Mutating an antibody Fv against a Phaeovulum DUF3572 family protein

The target, a DUF3572 family protein from Phaeovulum or possibly one domain of it: MRIGQDTAEDLAASATIWLAGDPEIAGGFLSATGLAPEDLAQVAGDRGFLLAVLDYLLQRDDWVLAFARDQGIDPALPMLARQVLAGRAGMNWT

The starting Fv: VH: EVQLQESGPSLVKPSQTLSLTCSVTGDSITDGRWNWIRKFPGNKLEYMGYIFYEGYTYYNPSLESRISITRDTSKNQYYLQLNSVTTEDTATYFCARTVLAKNSLYWGQGTTLTVSS VL: QAVVTQESALTTSPGETVTLTCRSSTGAVALLPGLNWVQEKPDHLFTGLIGGTSNRYPGVPARFSGSLIGDKAALTITGAQTEDEAIYFCALWTPKDRVFGGGTKLTVL

Predicted complex (target, then binder):
Amino acid sequence: MRIGQDTAEDLAASATIWLAGDPEIAGGFLSATGLAPEDLAQVAGDRGFLLAVLDYLLQRDDWVLAFARDQGIDPALPMLARQVLAGRAGMNWT
Amino acid sequence: EVQLQESGPSLVKPSQTLSLTCSVTGDSITDGRWNWIRKFPGNKLEYMGYIFYEGYTYYNPSLESRISITRDTSKNQYYLQLNSVTTEDTATYFCARTVLAKNSLYWGQGTTLTVSS
Amino acid sequence: QAVVTQESALTTSPGETVTLTCRSSTGAVALLPGLNWVQEKPDHLFTGLIGGTSNRYPGVPARFSGSLIGDKAALTITGAQTEDEAIYFCALWTPKDRVFGGGTKLTVL
């Protein structure tokens, strides 16, 4: 199963929106990463942030299942998106 | 550059099904999120739904009993079907492409559809 | 379902600075990365302006900026031009809703 770059980035941005909608999950993410609350409002163009969001989401199967139900997608897609983003992050595309 | 163009009838009678096509050039509909949005008389916008990777869909709950979004990847087109229309479905219908992480937001030109006896 | 509230109309003059606001019934709009500002010009010409709080879409003139004012998102036009006369929509994507505000009609006289 293969997903495109834009699909992977859109899933990561959607995961950010999902995570930001629950204060306890958002608070845990900010605490774990050391990021400021305003960083949650700035998803465009920051691949490292999107990777961190997906890595955090993927720590808990119940979060992955809830996100997938919210998006109407296969629960396997967040991991695929993470793999696509990590591959491109390692290739110096900028 | 991505371009989206809506096509379909301009007039539909109440109780019939409206069917619209979005034709896409400049990118593949197999990647990204592909939306339908409508604008009512009086400038109110309503998000209708999307089609996404492998044909996954989201529908606005207010429309869920009546709406269907499908695609034909070989033609690079996606479609809106809305069943059992009433005069309240009179609107300008837009297809749109969004990828939030890239600040990509492309709108079609819109097609006006009137529901009238 | 969230309700997104915007001013219904504002009037400004060429060269002036004008600020449009966007408020969500469900709380602090400014913390939601799904916020978008969209411009509609005559003949249904829709253009994305700002994604998130402040990220200008490519090609959007620098006079458009996004910010936070209290619990509201704000779109500021610094040095308004006559071509900026348009309807400006705030769109909010939440986990449960994908909604638009009622739009602000900006008149530039």

The site covers the target's N-terminus, the helix running from about Q5 to A20, and two patches around L40 to G45 and D70 to L77. It mixes acidic side chains with hydrophobic surface. Binder residues are labelled VH or VL, unlabelled residues belong to the target, and numbering is sequential along each chain. All structures and binding effects here come from computation, not experiment. Each trial mutates the incumbent, the best design so far, and is compared with it.

Trial 1 applies VH Y53F/K102R and VL L32S/K96R. VH Y53 lies against target M1, R2, I3, T7 and L77 and hydrogen-bonds to the R2 backbone, VH K102 pairs with D6, and neither VL residue makes steady contact. With these mutations, engagement will likely be enhanced, and all four carry forward. VH F53 keeps the packing without the hydrogen bond, while VH R102 forms salt bridges with both D6 and E9. Arginine's broad charged group may suit this acidic pair, though no mutation is isolated.

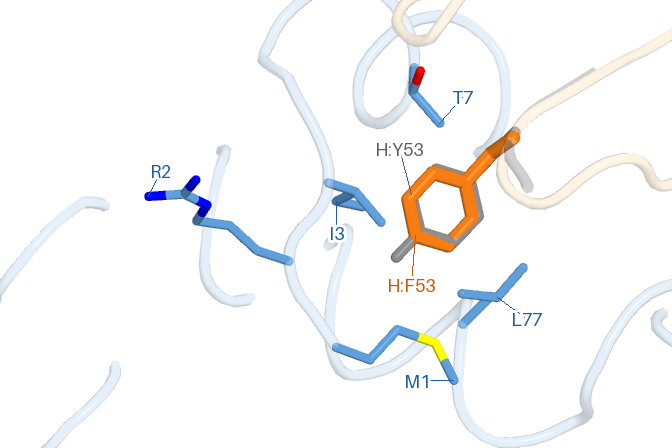
VH Y53F beside target M1, R2, I3, T7 and L77, with the old side chain gray, the new one orange and target residues blue. The close-ups each come from a single predicted structure, whose polar contacts are dashed; some don't hold up in repeat predictions, and the text doesn't count them.

Trial 2 combines VH R33H/Y56W/L100F with VL S32I. VH R33 forms a salt bridge with D10, VH Y56 covers G72 to D74 and L77, VH L100 meets A13 and V43, and VL S32 grazes A41. The model expects binding to fall. VH H33 trades the salt bridge for a hydrogen bond, and VH W56 loses L77 and a bond to the D74 backbone. Either loss could contribute.

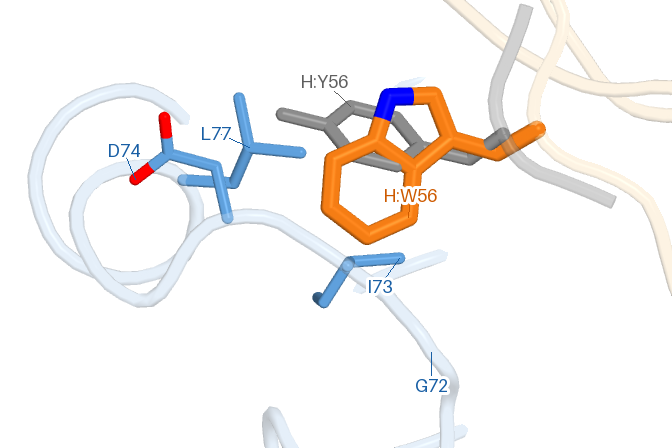
VH Y56W beside target G72, I73, D74 and L77.

Trial 3 makes VH D31N/Y50K/F53I and VL T53V. VH D31 hydrogen-bonds to T7, VH Y50 to the Q71 backbone and VL T53 to the A41 backbone, while VH F53 covers the N-terminal patch. The variant is predicted to be a much weaker binder. Its placement on the target is uncertain, so contacts cannot explain the drop.

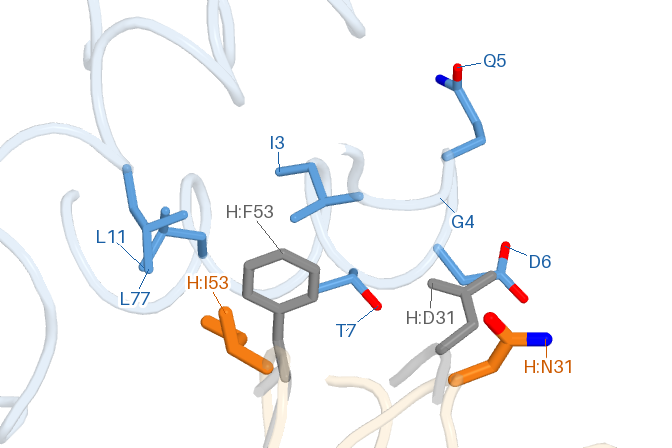
VH F53I and VH D31N near target I3, G4, Q5, D6, T7, L11 and L77.

Trial 4 pairs VH Y56F with VL G52D. The tyrosine hydrogen-bonds to the D74 backbone, and the glycine skims A41 to V43. In predicted binding, the advantage goes to the incumbent. No reliable complex emerges, leaving both the missing hydroxyl and the added charge as suspects.

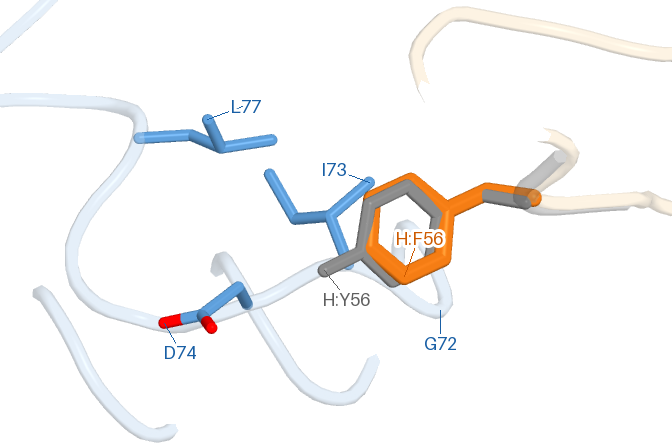
VH Y56F beside target G72, I73, D74 and L77.

Trial 5 is VH V99Y, in CDR-H3, where valine only brushes D6. If the binder takes on this mutation, its engagement will likely improve, so it joins the incumbent. The tyrosine rests against D6, and a hydrogen bond to Q42 passes from VL S54 to VL N55. The larger ring probably covers surface that valine cannot reach.

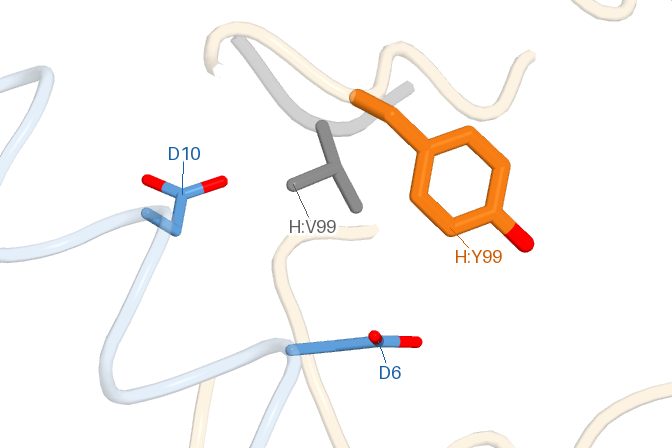
VH V99Y near target D6 and D10.

Trial 6 introduces VH D31N/F53L/Y56N/A101M. These positions contact, respectively, G4, D6 and T7; the N-terminal patch; G72 to D74 and L77; and E9. Binding is expected to fall steeply. The model cannot settle on a binding arrangement. Removing two aromatic rings is a plausible cause, but the four changes cannot be separated.

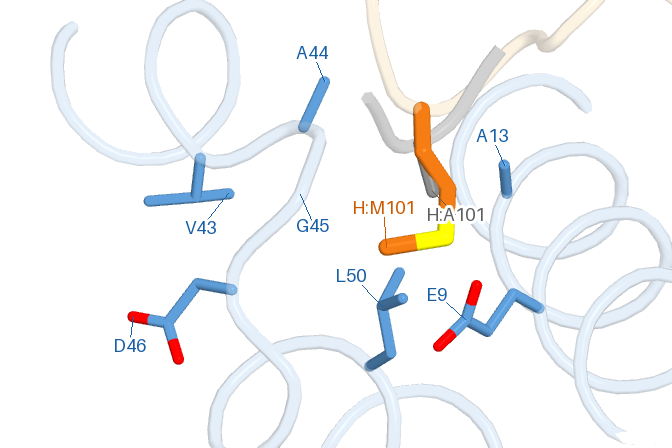
VH A101M among target E9, A13, V43, A44, G45, D46 and L50.

Trial 7 is VH F53E, replacing the ring that sits on M1, R2, I3, T7 and L77. This variant is a weaker binder by prediction. Glutamate hydrogen-bonds to T7 and the G4 backbone but gives up M1, R2 and L77. The new polar bonds apparently do not repay the loss of hydrophobic cover.

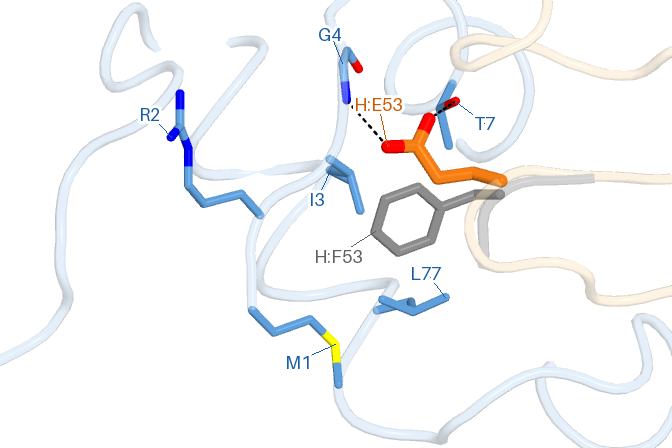
VH F53E beside target M1, R2, I3, G4, T7 and L77.

Trial 8 brings in VH D31Y/R33Y and VL G34F/T94A. VH D31 hydrogen-bonds to D6 and T7, VH R33 pairs with D10 and bonds to S14 and Q71, and both VL residues graze I17. The computed comparison strongly favors the incumbent. The tyrosines merely lean on T7 and D10, suggesting that bulk cannot replace the lost hydrogen bonds and salt bridge.

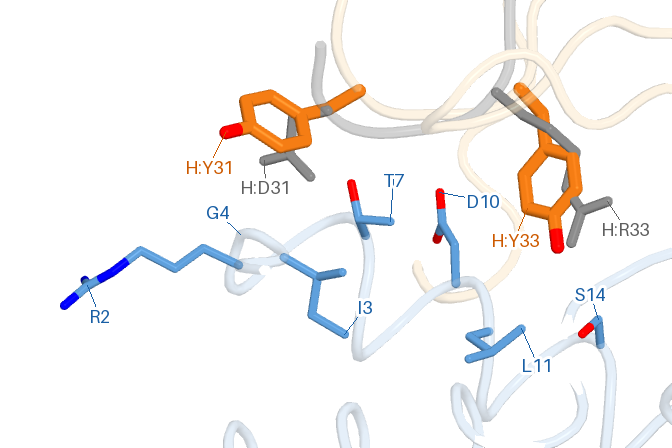
VH D31Y and VH R33Y near target R2, I3, G4, T7, D10, L11 and S14.

Trial 9 is VL G52S, at a CDR-L2 glycine in light contact with A41 and Q42. With serine here, engagement will likely be impaired. Serine itself makes little contact, while VL T53 loses its backbone bond to A41 and VL P33 leaves Q42 and V43. Even a small side chain may disturb how these loops sit, which would also fit trial 4.

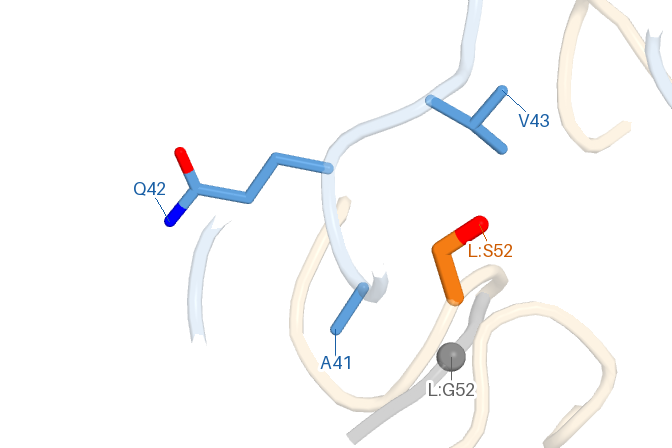
VL G52S beside target A41, Q42 and V43.

Trial 10 joins VH R102Y and VL R96N. In the incumbent, the first arginine forms salt bridges with D6 and E9, and the second with D70. The model expects binding to drop sharply. It finds no dependable placement, but removing two positive charges that face acidic residues is a likely reason.

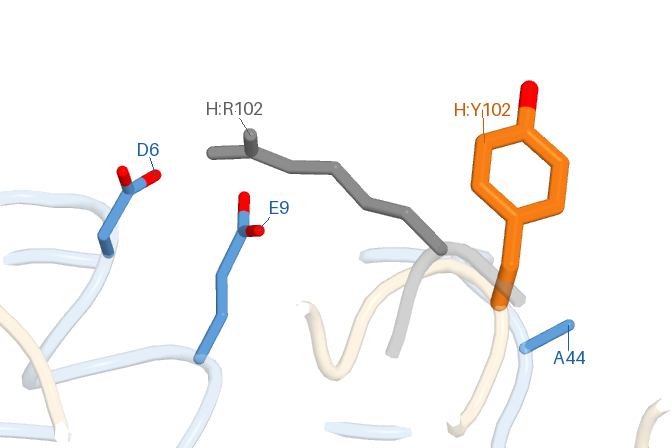
VH R102Y near target D6, E9 and A44.

Trial 11 makes VH Y56D/A101D and VL S32A/R96K. The old residues touch, in order, the G72 to L77 patch, E9, A41 (faintly) and D70. The result is predicted to be a far weaker binder. VH D56 hardly reaches its patch, VL K96 lets go of D70, and VH R102 loses both salt bridges. VH D101 puts negative charge beside E9, and repulsion may be part of the problem.

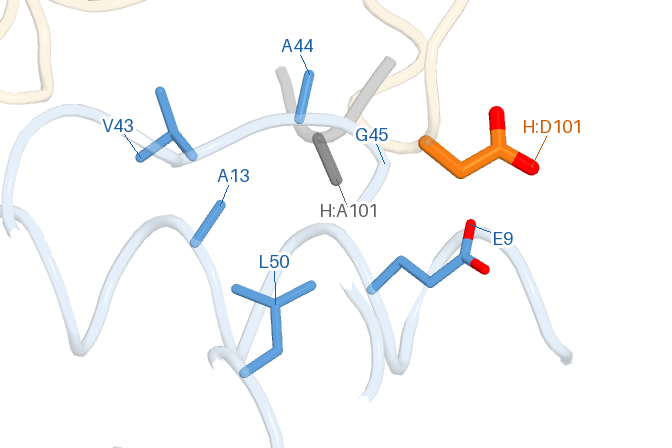
VH A101D among target E9, A13, V43, A44, G45 and L50.

Trial 12 is VL P33I/N95 in place of two prolines, that is, VL P33I/P95N. VL P33 spreads over T16, I17, A20, L40, Q42 and V43, and VL P95 meets I17, W18 and D70. In modelled binding, the advantage goes to the variant, which becomes the incumbent. VL I33 touches only I17 and L40, VL N95 hydrogen-bonds to Q71, and VH L100 gains S14 and I17. Removing the prolines may let the loops settle better against the helix.

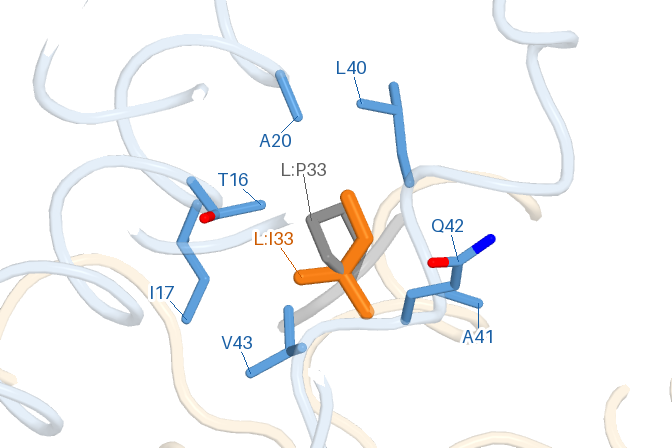
VL P33I beside target T16, I17, A20, L40, A41, Q42 and V43.

Trial 13 restores starting residues with VH F53Y/Y99V and VL I33P/N95P. The outgoing residues contact the N-terminal patch, D6, I17 and L40, and Q71, respectively. Engagement will likely be severely impaired. VH Y53 regains its R2 bond and VL P33 its broad footprint, but VH V99 leaves D6, the VL bond from position 95 to Q71 disappears, and VH L100 loses A13, S14 and I17. Those losses seem to outweigh the gains.

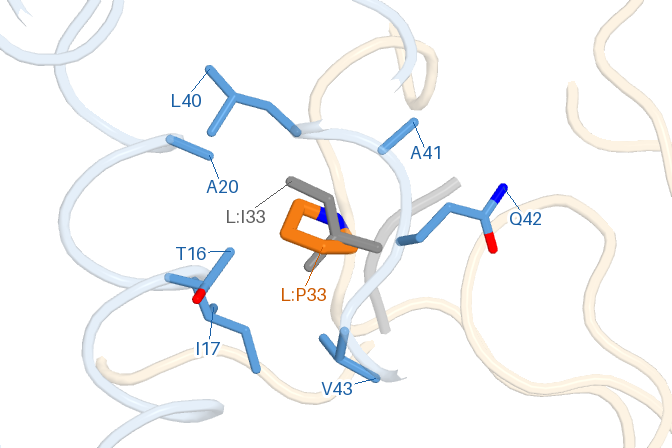
VL I33P beside target T16, I17, A20, L40, A41, Q42 and V43.

Trial 14 combines VH L100P/A101G with VL I33L/N55G. VH L100 lies along D10, A13, S14 and I17, and VH A101 touches E9 and makes backbone bonds to A44 and G45. VL I33 meets I17 and L40, and VL N55 grazes A44. Binding is expected to fall a long way. VL L33 adds A20 and A41, but VH P100 loses S14 and I17, and VH G101 loses the backbone bonds. A reshaped CDR-H3 tip may be responsible.

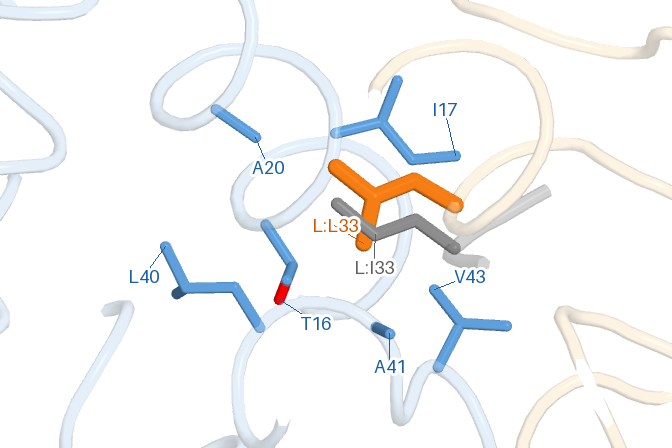
VL I33L beside target T16, I17, A20, L40, A41 and V43.

Trial 15 is VL V29F/N95Y. The valine has no steady contact, and the asparagine hydrogen-bonds to Q71. This variant is computed to be a much weaker binder. VL F29 stays off the target, while VL Y95 spreads across S14, I17, W18, D70 and Q71 without that bond. VL R96 and VH A101 also lose bonds to the target backbone, so the extra bulk may displace neighboring loops.

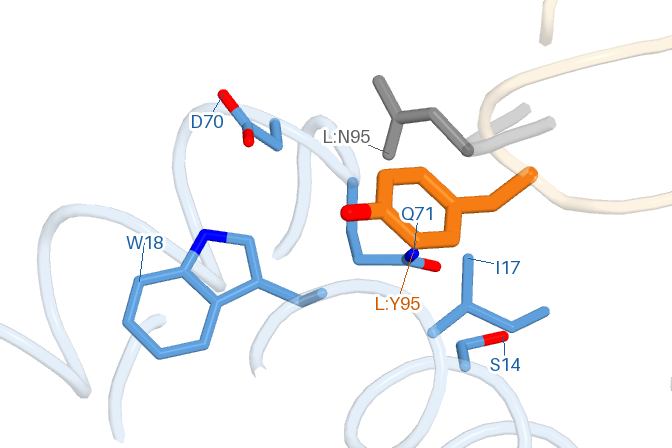
VL N95Y beside target S14, I17, W18, D70 and Q71.

Trial 16 is VH F52K, at a ring resting on T7, D10 and L11. The incumbent has the advantage in predicted binding. Lysine forms a salt bridge with D10 but abandons the packing. With VH R33 already serving D10, hydrophobic cover is probably worth more here than a second charge.

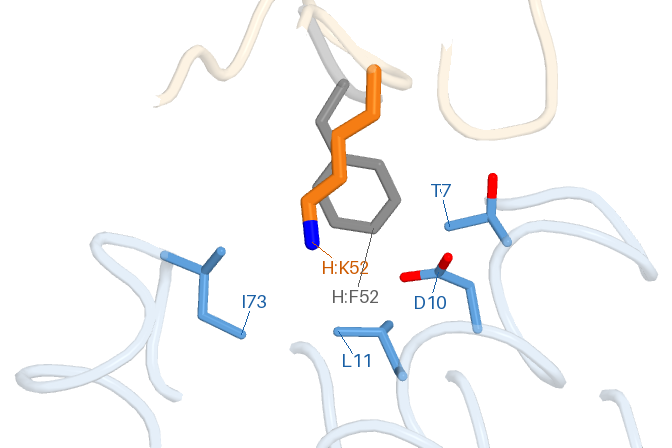
VH F52K near target T7, D10, L11 and I73.

Trial 17 is VL R98F, at a CDR-L3 position without steady target contact. If the binder takes it on, engagement will likely be enhanced, and the mutation is kept. Phenylalanine does not reach the target either. VL L31 now settles on I17, A20 and L40, while VL I33 leaves L40 and VL R96 leaves D70. The effect is presumably indirect, and the contacts do not establish its cause.

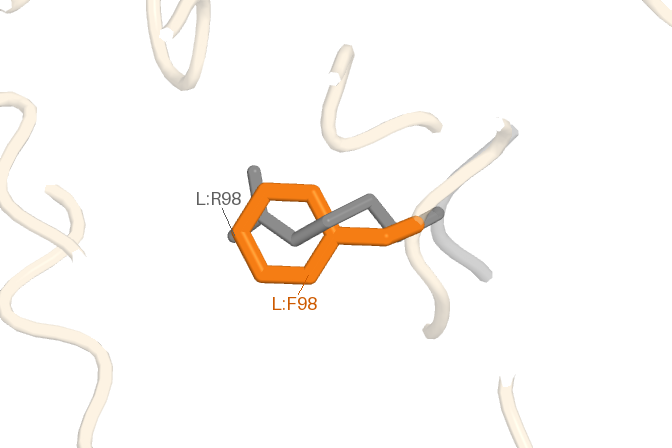
VL R98F, with no target residue close enough to be drawn.

The best design overall carries VH Y53F/V99Y/K102R and VL L32S/P33I/P95N/K96R/R98F. It is predicted to bind far better than the start, with a confidently modelled interface.

Its sequence: VH: EVQLQESGPSLVKPSQTLSLTCSVTGDSITDGRWNWIRKFPGNKLEYMGYIFFEGYTYYNPSLESRISITRDTSKNQYYLQLNSVTTEDTATYFCARTYLARNSLYWGQGTTLTVSS VL: QAVVTQESALTTSPGETVTLTCRSSTGAVALSIGLNWVQEKPDHLFTGLIGGTSNRYPGVPARFSGSLIGDKAALTITGAQTEDEAIYFCALWTNRDFVFGGGTKLTVL

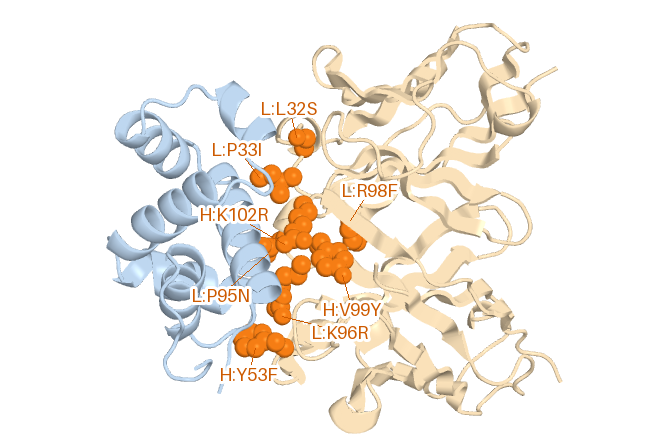
The whole final complex, with the target pale blue, the binder pale orange and side chains that differ from the start as orange spheres.

Against this target, the predictions favor positive charge facing the acidic helix: VH R33 at D10, VH R97 at D6 and VH R102 across D6 and E9. They favor aromatic rings at VH 52, 53 and 56 over T7, L11, I73 and L77, and tyrosine at VH 99 against D6. Aliphatic side chains at VH 100, VL 31 and VL 33 cover the surface around I17. Hydrogen bonds complete the interface, from VH D31 to D6 and T7 despite the nearby like charge, and from VL N95 and VL R96 around Q71. Phenylalanine is preferred to arginine at VL 98, outside the contact surface.

Single mutations argue against glutamate at VH 53, lysine at VH 52 and even a serine side chain at VL 52. Combined mutations argue, less directly, against negative charge beside E9, removal of the interface arginines, proline or glycine at the CDR-H3 tip, and proline or a bulky ring at VL 95. A wider footprint or an extra polar bond does not by itself mean stronger predicted binding.